# Mutating a helical minibinder against a Salinarimonas response regulatory domain

Target sequence: MNTVLLVDADVIVRNQLAEFLRECGLRVVEASSAEEARTFLAEAALGIDVVLVDARLPGTETAFALRGFVASAHPEATVILAGSLDKAVDHAADLCEDGPDMPKPYDPKSVLDRIKRLRAERDRES

Starting binder sequence: SQREVALRLLERHRRQNVKARQVYLDAERASGSLSPAQARRLRGILVRLGQLAETAEALRRAAQ

Computed backbone of the complex, before any changes:
């Protein structure tokens, strides 16, 4: 089974994308920062072969720096930078299509709409 | 070690999801049922907990 390392600091986006990918039968390891991502990448036993990372990842290490690290230290893994929410959803859908032969979850557009609704609810409460 | 750090990160996620699971289990106990949206969220939590357990086990097995 392919393992996706999903790196996103936004808990709503990360949880919804991870749920979608898991429903496709993919194993997902979640990280909220580049530092956490490096920690999981150091563990060969996890079998991470795709890193899906938010290009706007906050913190001391950027998504671009993480990509460079993966390219040098973990060449077996493919890094996908998602420059927008729409692209992150599209990338997750592509990974789902290439994943196990299982019933597919919701239409990818519905995942995007759900994320937008949850973010709006969060913003009203803050 | 990095492995111990990874295990602590996984344990943090596990604890968060156990708390979330309990919220839905308590809601079901109080009302006798869950809405379709609540049931979907609980199912997602259960799947995540299963994968967290598998991931942690893989790390522990590799340490032997």
């Amino acid at each position: 089974m392919n393992t996706v390392l999903l790196v996103d600091a936004d808990v709503i986006v990360r949880n919804q994308l991870a749920e979608f990918l898991r429903e496709c039968g993919l194993r997902v390891v979640e990280a909220s920062s580049a530092e956490e991502a490096r920690t999981f990448l150091a563990e060969a036993a996890l079998g991470i072969d795709v890193v899906l990372v938010d290009a706007r990842l906050p913190g001391t290490e950027t998504a671009f720096a993480l990509r460079g690290f993966v390219a040098s230290a973990h060449p077996e893994a493919t890094v996908i930078l998602a420059g927008s929410l729409d692209k992150a959803v599209d990338h997750a859908a592509d990974l789902c299509e290439d994943g196990p032969d299982m019933p597919k979850p919701y239409d990818p557009k519905s995942v995007l709409d759900r994320i937008k609704r949850l973010r709006a609810e969060r913003d009203r409460e803050s | 070690s990095q492995r111990e750090v990874a295990l602590r990160l996984l344990e943090r996620h596990r604890r968060q999801n156990v708390k979330a699971r309990q919220v839905y289990l308590d809601a079901e106990r109080a009302s006798g049922s869950l809405s379709p949206a609540q049931a979907r969220r609980l199912r997602g939590i259960l799947v995540r907990l299963g994968q967290l357990a598998e991931t942690a086990e893989a790390l522990r097995r590799a340490a032997q």

The target was a response regulatory domain-containing protein from Salinarimonas, possibly a single domain of it, and the binder was a 64-residue miniprotein. Every complex described here was a computed model, and every outcome a prediction rather than a measurement.

The site spanned two target helices and the strand between them. Binder helix 1 lay against the target helix carrying E36, T39, F40 and E43, where acidic side chains flanked an aromatic ring. Binder helix 2 ran from target N15 and R22, across the strand from R27 to E30, to target L46. The starting design served as the first running best.

## 1. A6Y

Binder A6, in helix 1, rested against target F40. Replacing it with tyrosine was predicted to diminish binding greatly, and the variant was dropped. The binder could no longer be placed reliably on the target, probably because a space suited to a methyl group could not hold an aromatic ring.

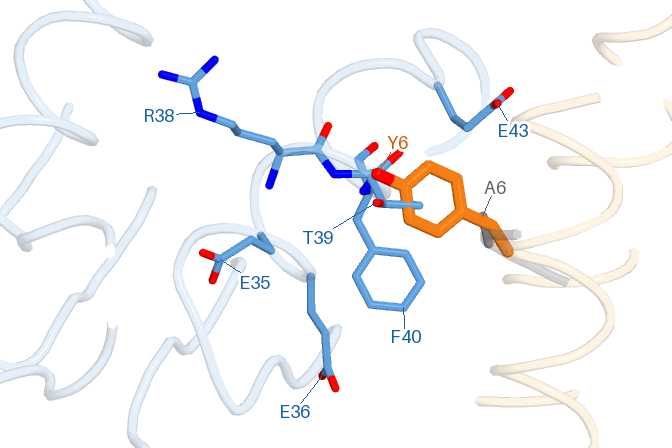
A6Y laid onto the earlier design's pose near target E36, T39, F40 and E43, with the old side chain gray, the new one orange and target residues blue. Each close-up shows one of several predicted models, with close polar atoms joined by dashes; the discussion ignores those that don't recur across predictions.

## 2. R3K

Binder R3 lay against target E43, forming a salt bridge and a backbone hydrogen bond with it. With lysine, the modelled interaction got weaker, so R3 stayed. Only the backbone hydrogen bond survived. Positive charge alone seemed insufficient, and arginine's longer reach and broad guanidinium group may have met the carboxylate better.

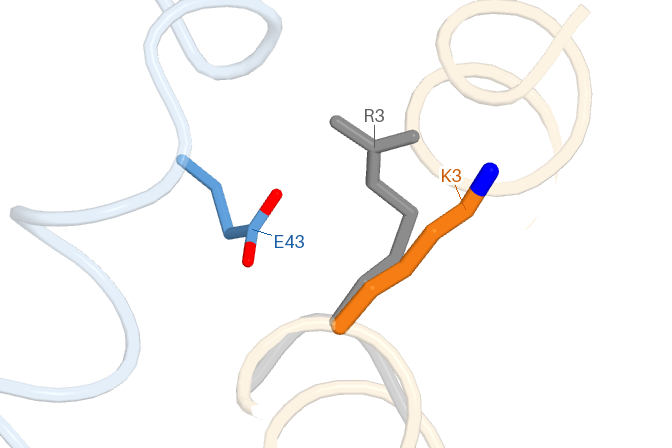
R3K beside target E43.

## 3. R40D/A62V

Both positions lay in helix 2, where binder R40 grazed target E19 and binder A62 grazed target A45. The predicted effect was strongly negative, and neither mutation was kept.

D40 formed a salt bridge with target R114, V62 settled against target A45, and binder R43 paired with target E19. Meanwhile, binder Q51 lost its hydrogen bond to the backbone of target L26. The new pairings may have drawn the helix out of a better position, although neither mutation could be blamed individually.

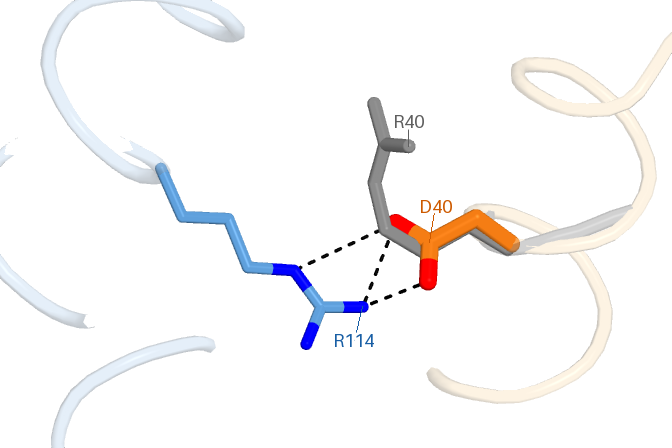
R40D and target R114, with the old binder laid onto the new pose.

## 4. A6G/R40L

This variant altered binder A6, which sat on target F40, and binder R40, at the fringe of target E19. The modelled interaction became much weaker, and the pair was discarded. No dependable binding arrangement emerged. Glycine removes the methyl group and tends to loosen helices, a plausible cause, but R40L could also have contributed.

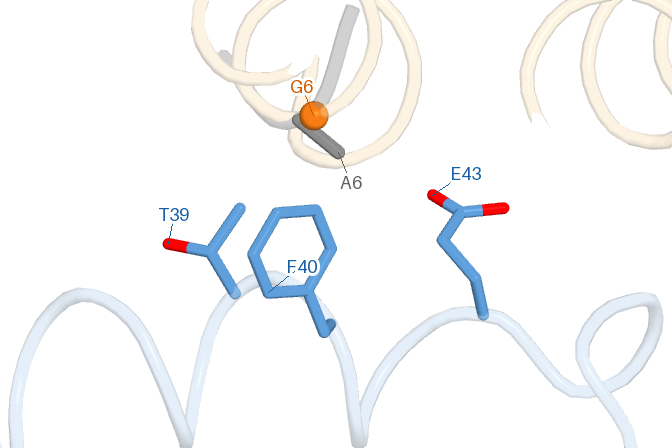
A6G near target T39, F40 and E43.

## 5. V5S/L9I

In helix 1, binder V5 touched target T39, while binder L9 lay across target E36, T39 and F40. Together, the mutations were predicted to boost binding, and this variant became the running best.

I9 kept the same partners as leucine, S5 only brushed target T39, and binder Q2 came to rest on target A42. A smaller residue at position 5 and a reshaped one at position 9 may have let the helix seat better, but their contributions were not separated.

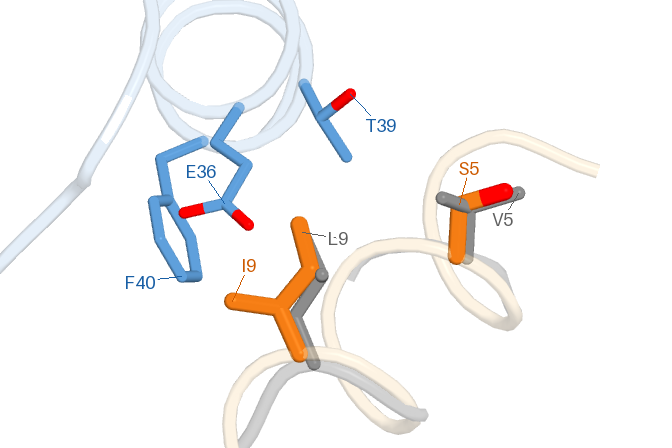
V5S and L9I with target E36, T39 and F40.

## 6. A6K

Binder A6, still in contact with target F40, was changed to lysine. The predicted effect was negative and large, so alanine remained. The model gave no trustworthy placement for the binder. Despite the acidic target residues nearby, lysine probably ran into the same shortage of room as tyrosine.

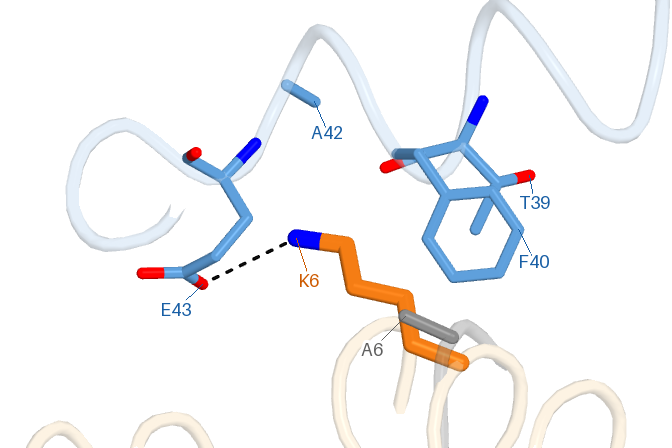
A6K among target T39, F40, A42 and E43.

## 7. T55S

In the running best, binder T55 in helix 2 formed a hydrogen bond with target R27. Serine was predicted to boost binding greatly, making V5S/L9I/T55S the running best.

S55 made only glancing contact with target R27, V29 and L46, while binder Q51 gained contact with target R27. Removing threonine's branching methyl group may have eased local crowding or favored the helix, letting neighboring residues fit the strand better.

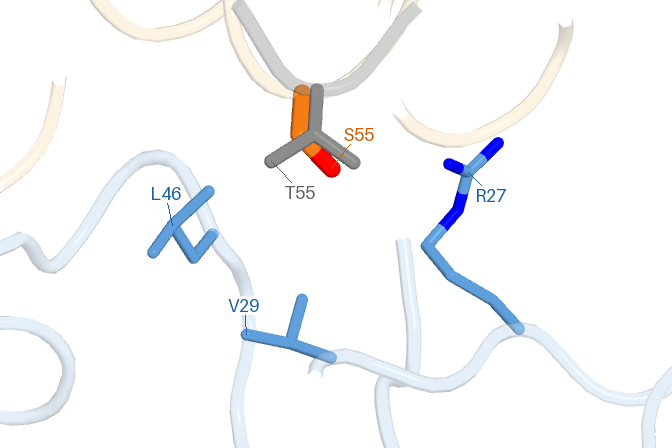
T55S with target R27, V29 and L46.

## 8. I9F

Binder I9 covered target E36, T39 and F40. Phenylalanine made the modelled interaction far weaker and was not retained. The ring kept those partners and reached target E35, and binder H13 gained hydrogen bonds to target E36 and the backbone of target E30. These added contacts did not explain the loss, though the ring's bulk may have strained the fit.

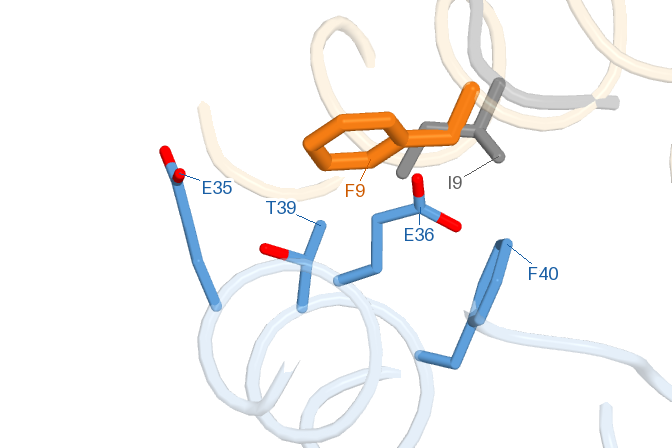
I9F against target E35, E36, T39 and F40.

## 9. S55Q

Binder S55, in light contact with target R27, V29 and L46, was changed to glutamine. Predicted binding was about the same, and serine stayed. Q55 formed a hydrogen bond to the backbone of target V28 and leaned on target L46. Since this longer residue did as well as serine, threonine's drawback was more likely its branching near the backbone than its size.

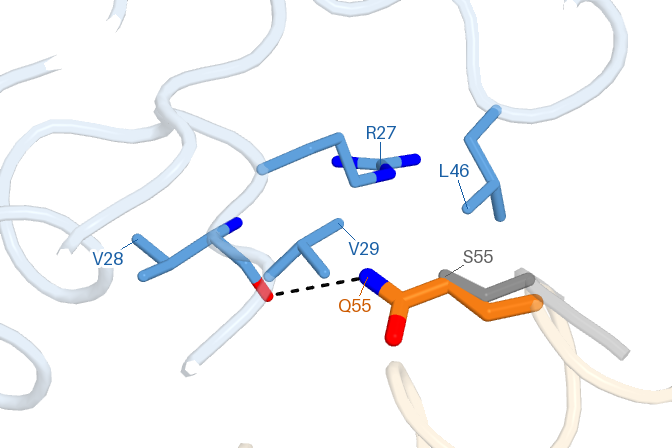
S55Q with target R27, V28, V29 and L46.

## 10. I9V/Q51E

Binder I9 touched target E36, T39 and F40. Binder Q51 lay against target R22 and R27, with hydrogen bonds to R22 and the backbone of target L26 and V28. The pair was predicted to diminish binding and was set aside.

V9 lost target T39, and E51 formed a salt bridge with target R22 but gave up the backbone bonds. Binder V47 and R48 no longer pressed on R22, although binder A6, H13 and R48 gained contacts with target T39, E36 and E30, respectively. Glutamate lacks glutamine's hydrogen-bond-donating amide, which may have cost the hold on the strand, but I9V could have shared responsibility.

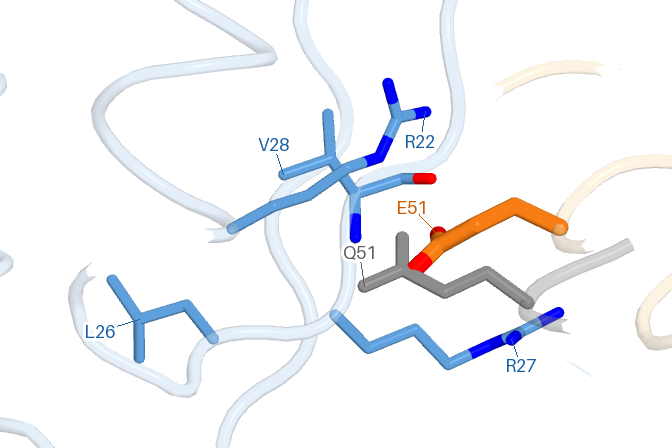
Q51E with target R22, L26, R27 and V28.

## 11. Q2Y

Binder Q2, near the start of helix 1, rested on target A42. Tyrosine left the modelled interaction essentially unchanged and was not adopted. It touched target T39 as well as A42, suggesting that extra coverage at this edge of the site was worth little.

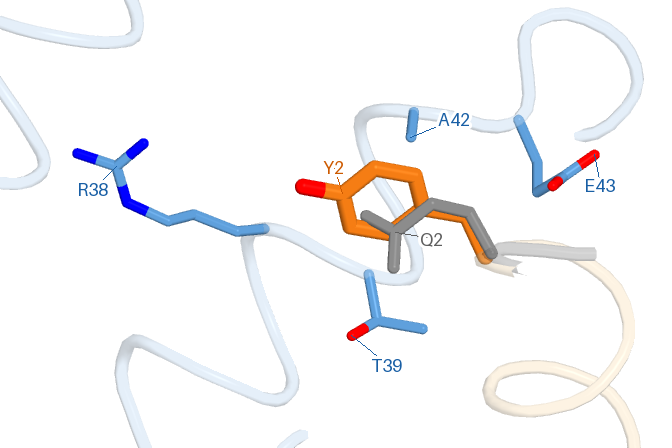
Q2Y near target R38, T39, A42 and E43.

## 12. R43P

Binder R43, in helix 2, formed a salt bridge with target E23. The predicted effect of proline was negative, so arginine was retained. P43 had no consistent contact with the target. Besides removing the charge pair, proline may have disturbed the helix, since it cannot donate a backbone hydrogen bond.

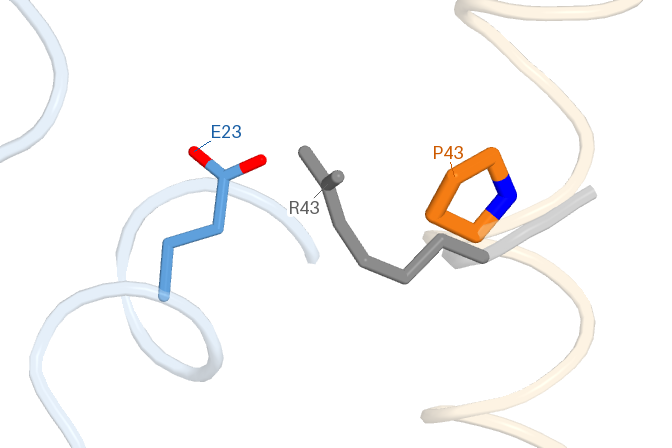
R43P beside target E23.

## 13. L10Q

Binder L10 sat against the ring of target F40. With glutamine, the modelled interaction got much weaker, and the running best stood. The binder's position on the target became uncertain. A polar amide was probably a poor substitute for leucine's hydrocarbon surface next to the aromatic ring.

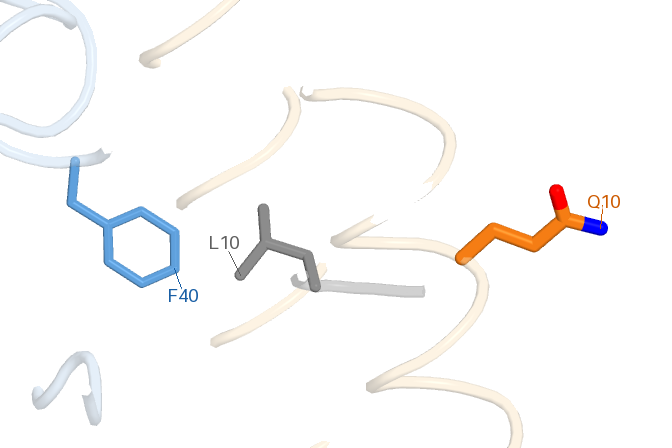
L10Q laid onto the earlier design's pose, with target F40.

## 14. Q2F/G44A

Binder Q2 contacted target A42, while binder G44 in helix 2 skimmed target E19 and E23. The predicted effect was roughly neutral, and neither mutation was carried forward. F2 touched target T39 and A42, as tyrosine had, and A44 met target E19. Both positions appeared to accept added bulk, although opposing effects could not be excluded.

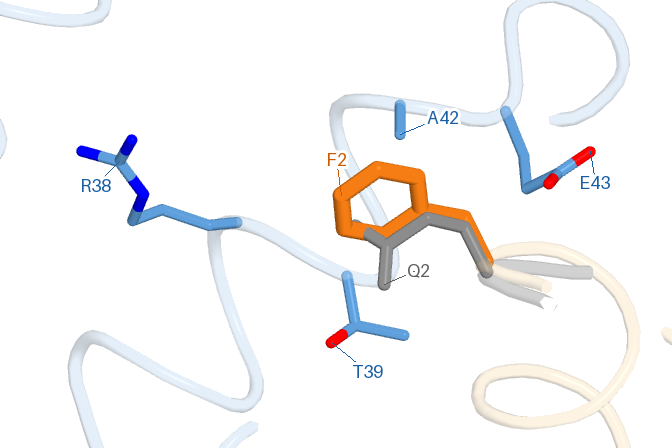
Q2F near target R38, T39, A42 and E43.

## 15. E54N

Binder E54, in helix 2, lay along target R27 and formed a salt bridge with it. Asparagine was predicted to diminish binding, so E54 stayed. N54 scarcely reached the arginine. The shorter, neutral side chain probably sacrificed both charge attraction and close contact.

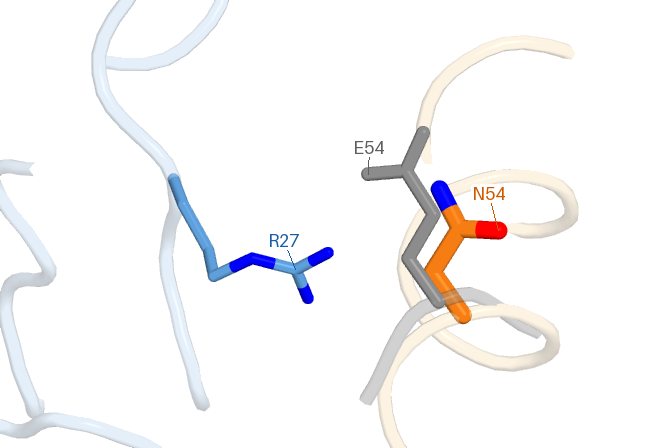
E54N beside target R27.

## 16. L59E

Binder L59, late in helix 2, nestled against target E43 and L46. Glutamate had a strongly negative predicted effect and was rejected. No reliable bound arrangement was found. A carboxylate here would likely repel target E43 while depriving target L46 of a nonpolar partner.

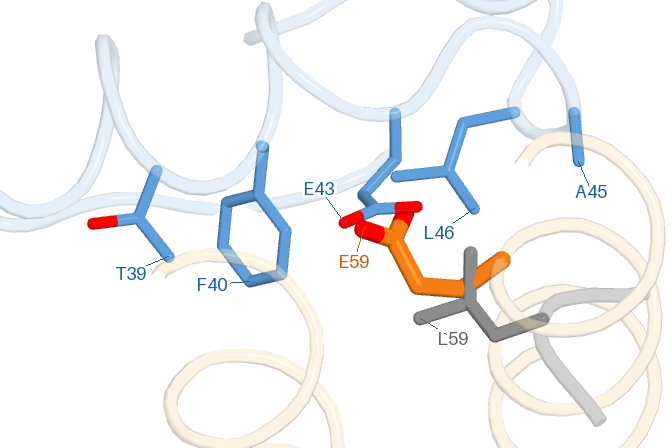
L59E laid onto the earlier design's pose, near target F40, E43, A45 and L46.

## 17. R48N

Binder R48 formed a salt bridge with target E30 and a hydrogen bond to the backbone of target N15, while lying against the like-charged target R22. With asparagine, predicted binding hardly changed, and R48 was kept. N48 traded those contacts for a hydrogen bond to target R22. That bond, together with relief from charge repulsion, may have offset the losses.

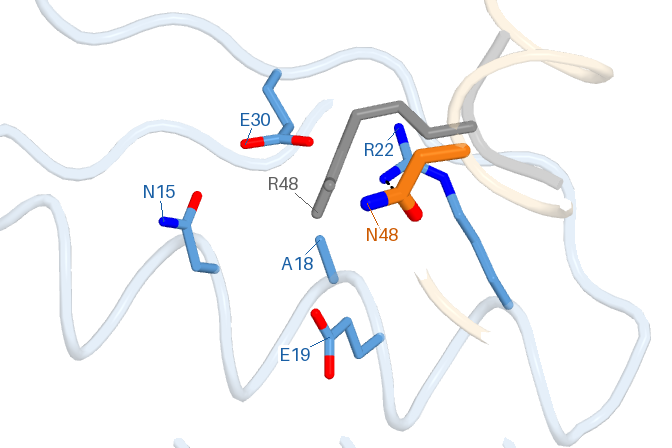
R48N among target N15, A18, E19, R22 and E30.

## 18. I9V/E54R

Binder I9 spanned target E36, T39 and F40, and binder E54 paired with target R27. These mutations were predicted to diminish binding sharply, and neither was kept.

V9 again lost target T39, which binder S5 and A6 now contacted, and R54 placed a positive charge near target R27. Turning attraction into repulsion was a likely cause, consistent with E54N, but I9V was never tested alone.

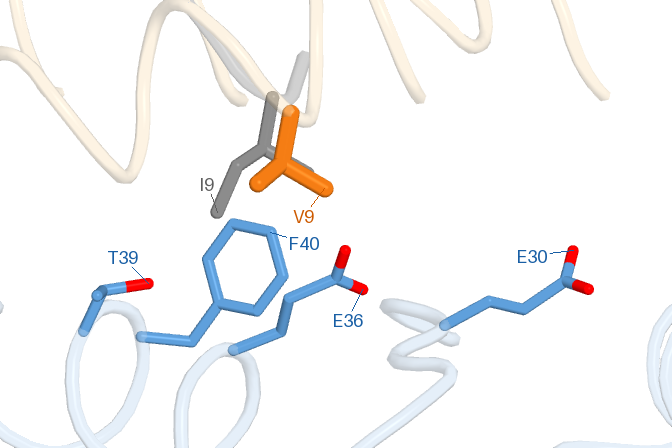
I9V with target E30, E36, T39 and F40.

## The overall best design

The best design was V5S/L9I/T55S. It was predicted to bind far better than the starting design, and its interface was modelled with confidence.

Final binder sequence: SQRESALRILERHRRQNVKARQVYLDAERASGSLSPAQARRLRGILVRLGQLAESAEALRRAAQ

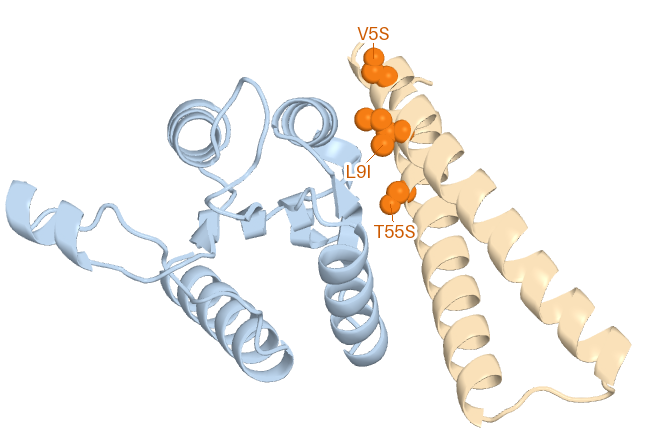
The whole final complex, with the target pale blue, the binder pale orange and the side chains that differ from the start shown as orange spheres.

## What this target wants from a binder

The predictions favored closely fitted nonpolar side chains around target F40 and L46: alanine at binder position 6, isoleucine at 9, and leucine at 10 and 59. Isoleucine's advantage was seen only together with serine at 5. The changes to avoid were large residues at 6, an aromatic ring at 9, a polar amide at 10 and a negative charge at 59.

Around that patch, the models favored complementary charges, with binder R3 facing target E43, binder R43 facing target E23 and binder E54 facing target R27. Lysine at 3, proline at 43 and loss of the acid at 54 all lowered predicted binding. Binder R12 also paired with target E36, but was never varied.

Along the target strand, the predictions favored an unbranched start to the side chain at binder position 55, with serine or glutamine preferred over threonine. They also supported keeping binder Q51 and its hydrogen bonds to the target backbone, though that evidence came from a double mutation. Binder positions 2 and 48 were more permissive, and added contacts alone were no guarantee of stronger predicted binding.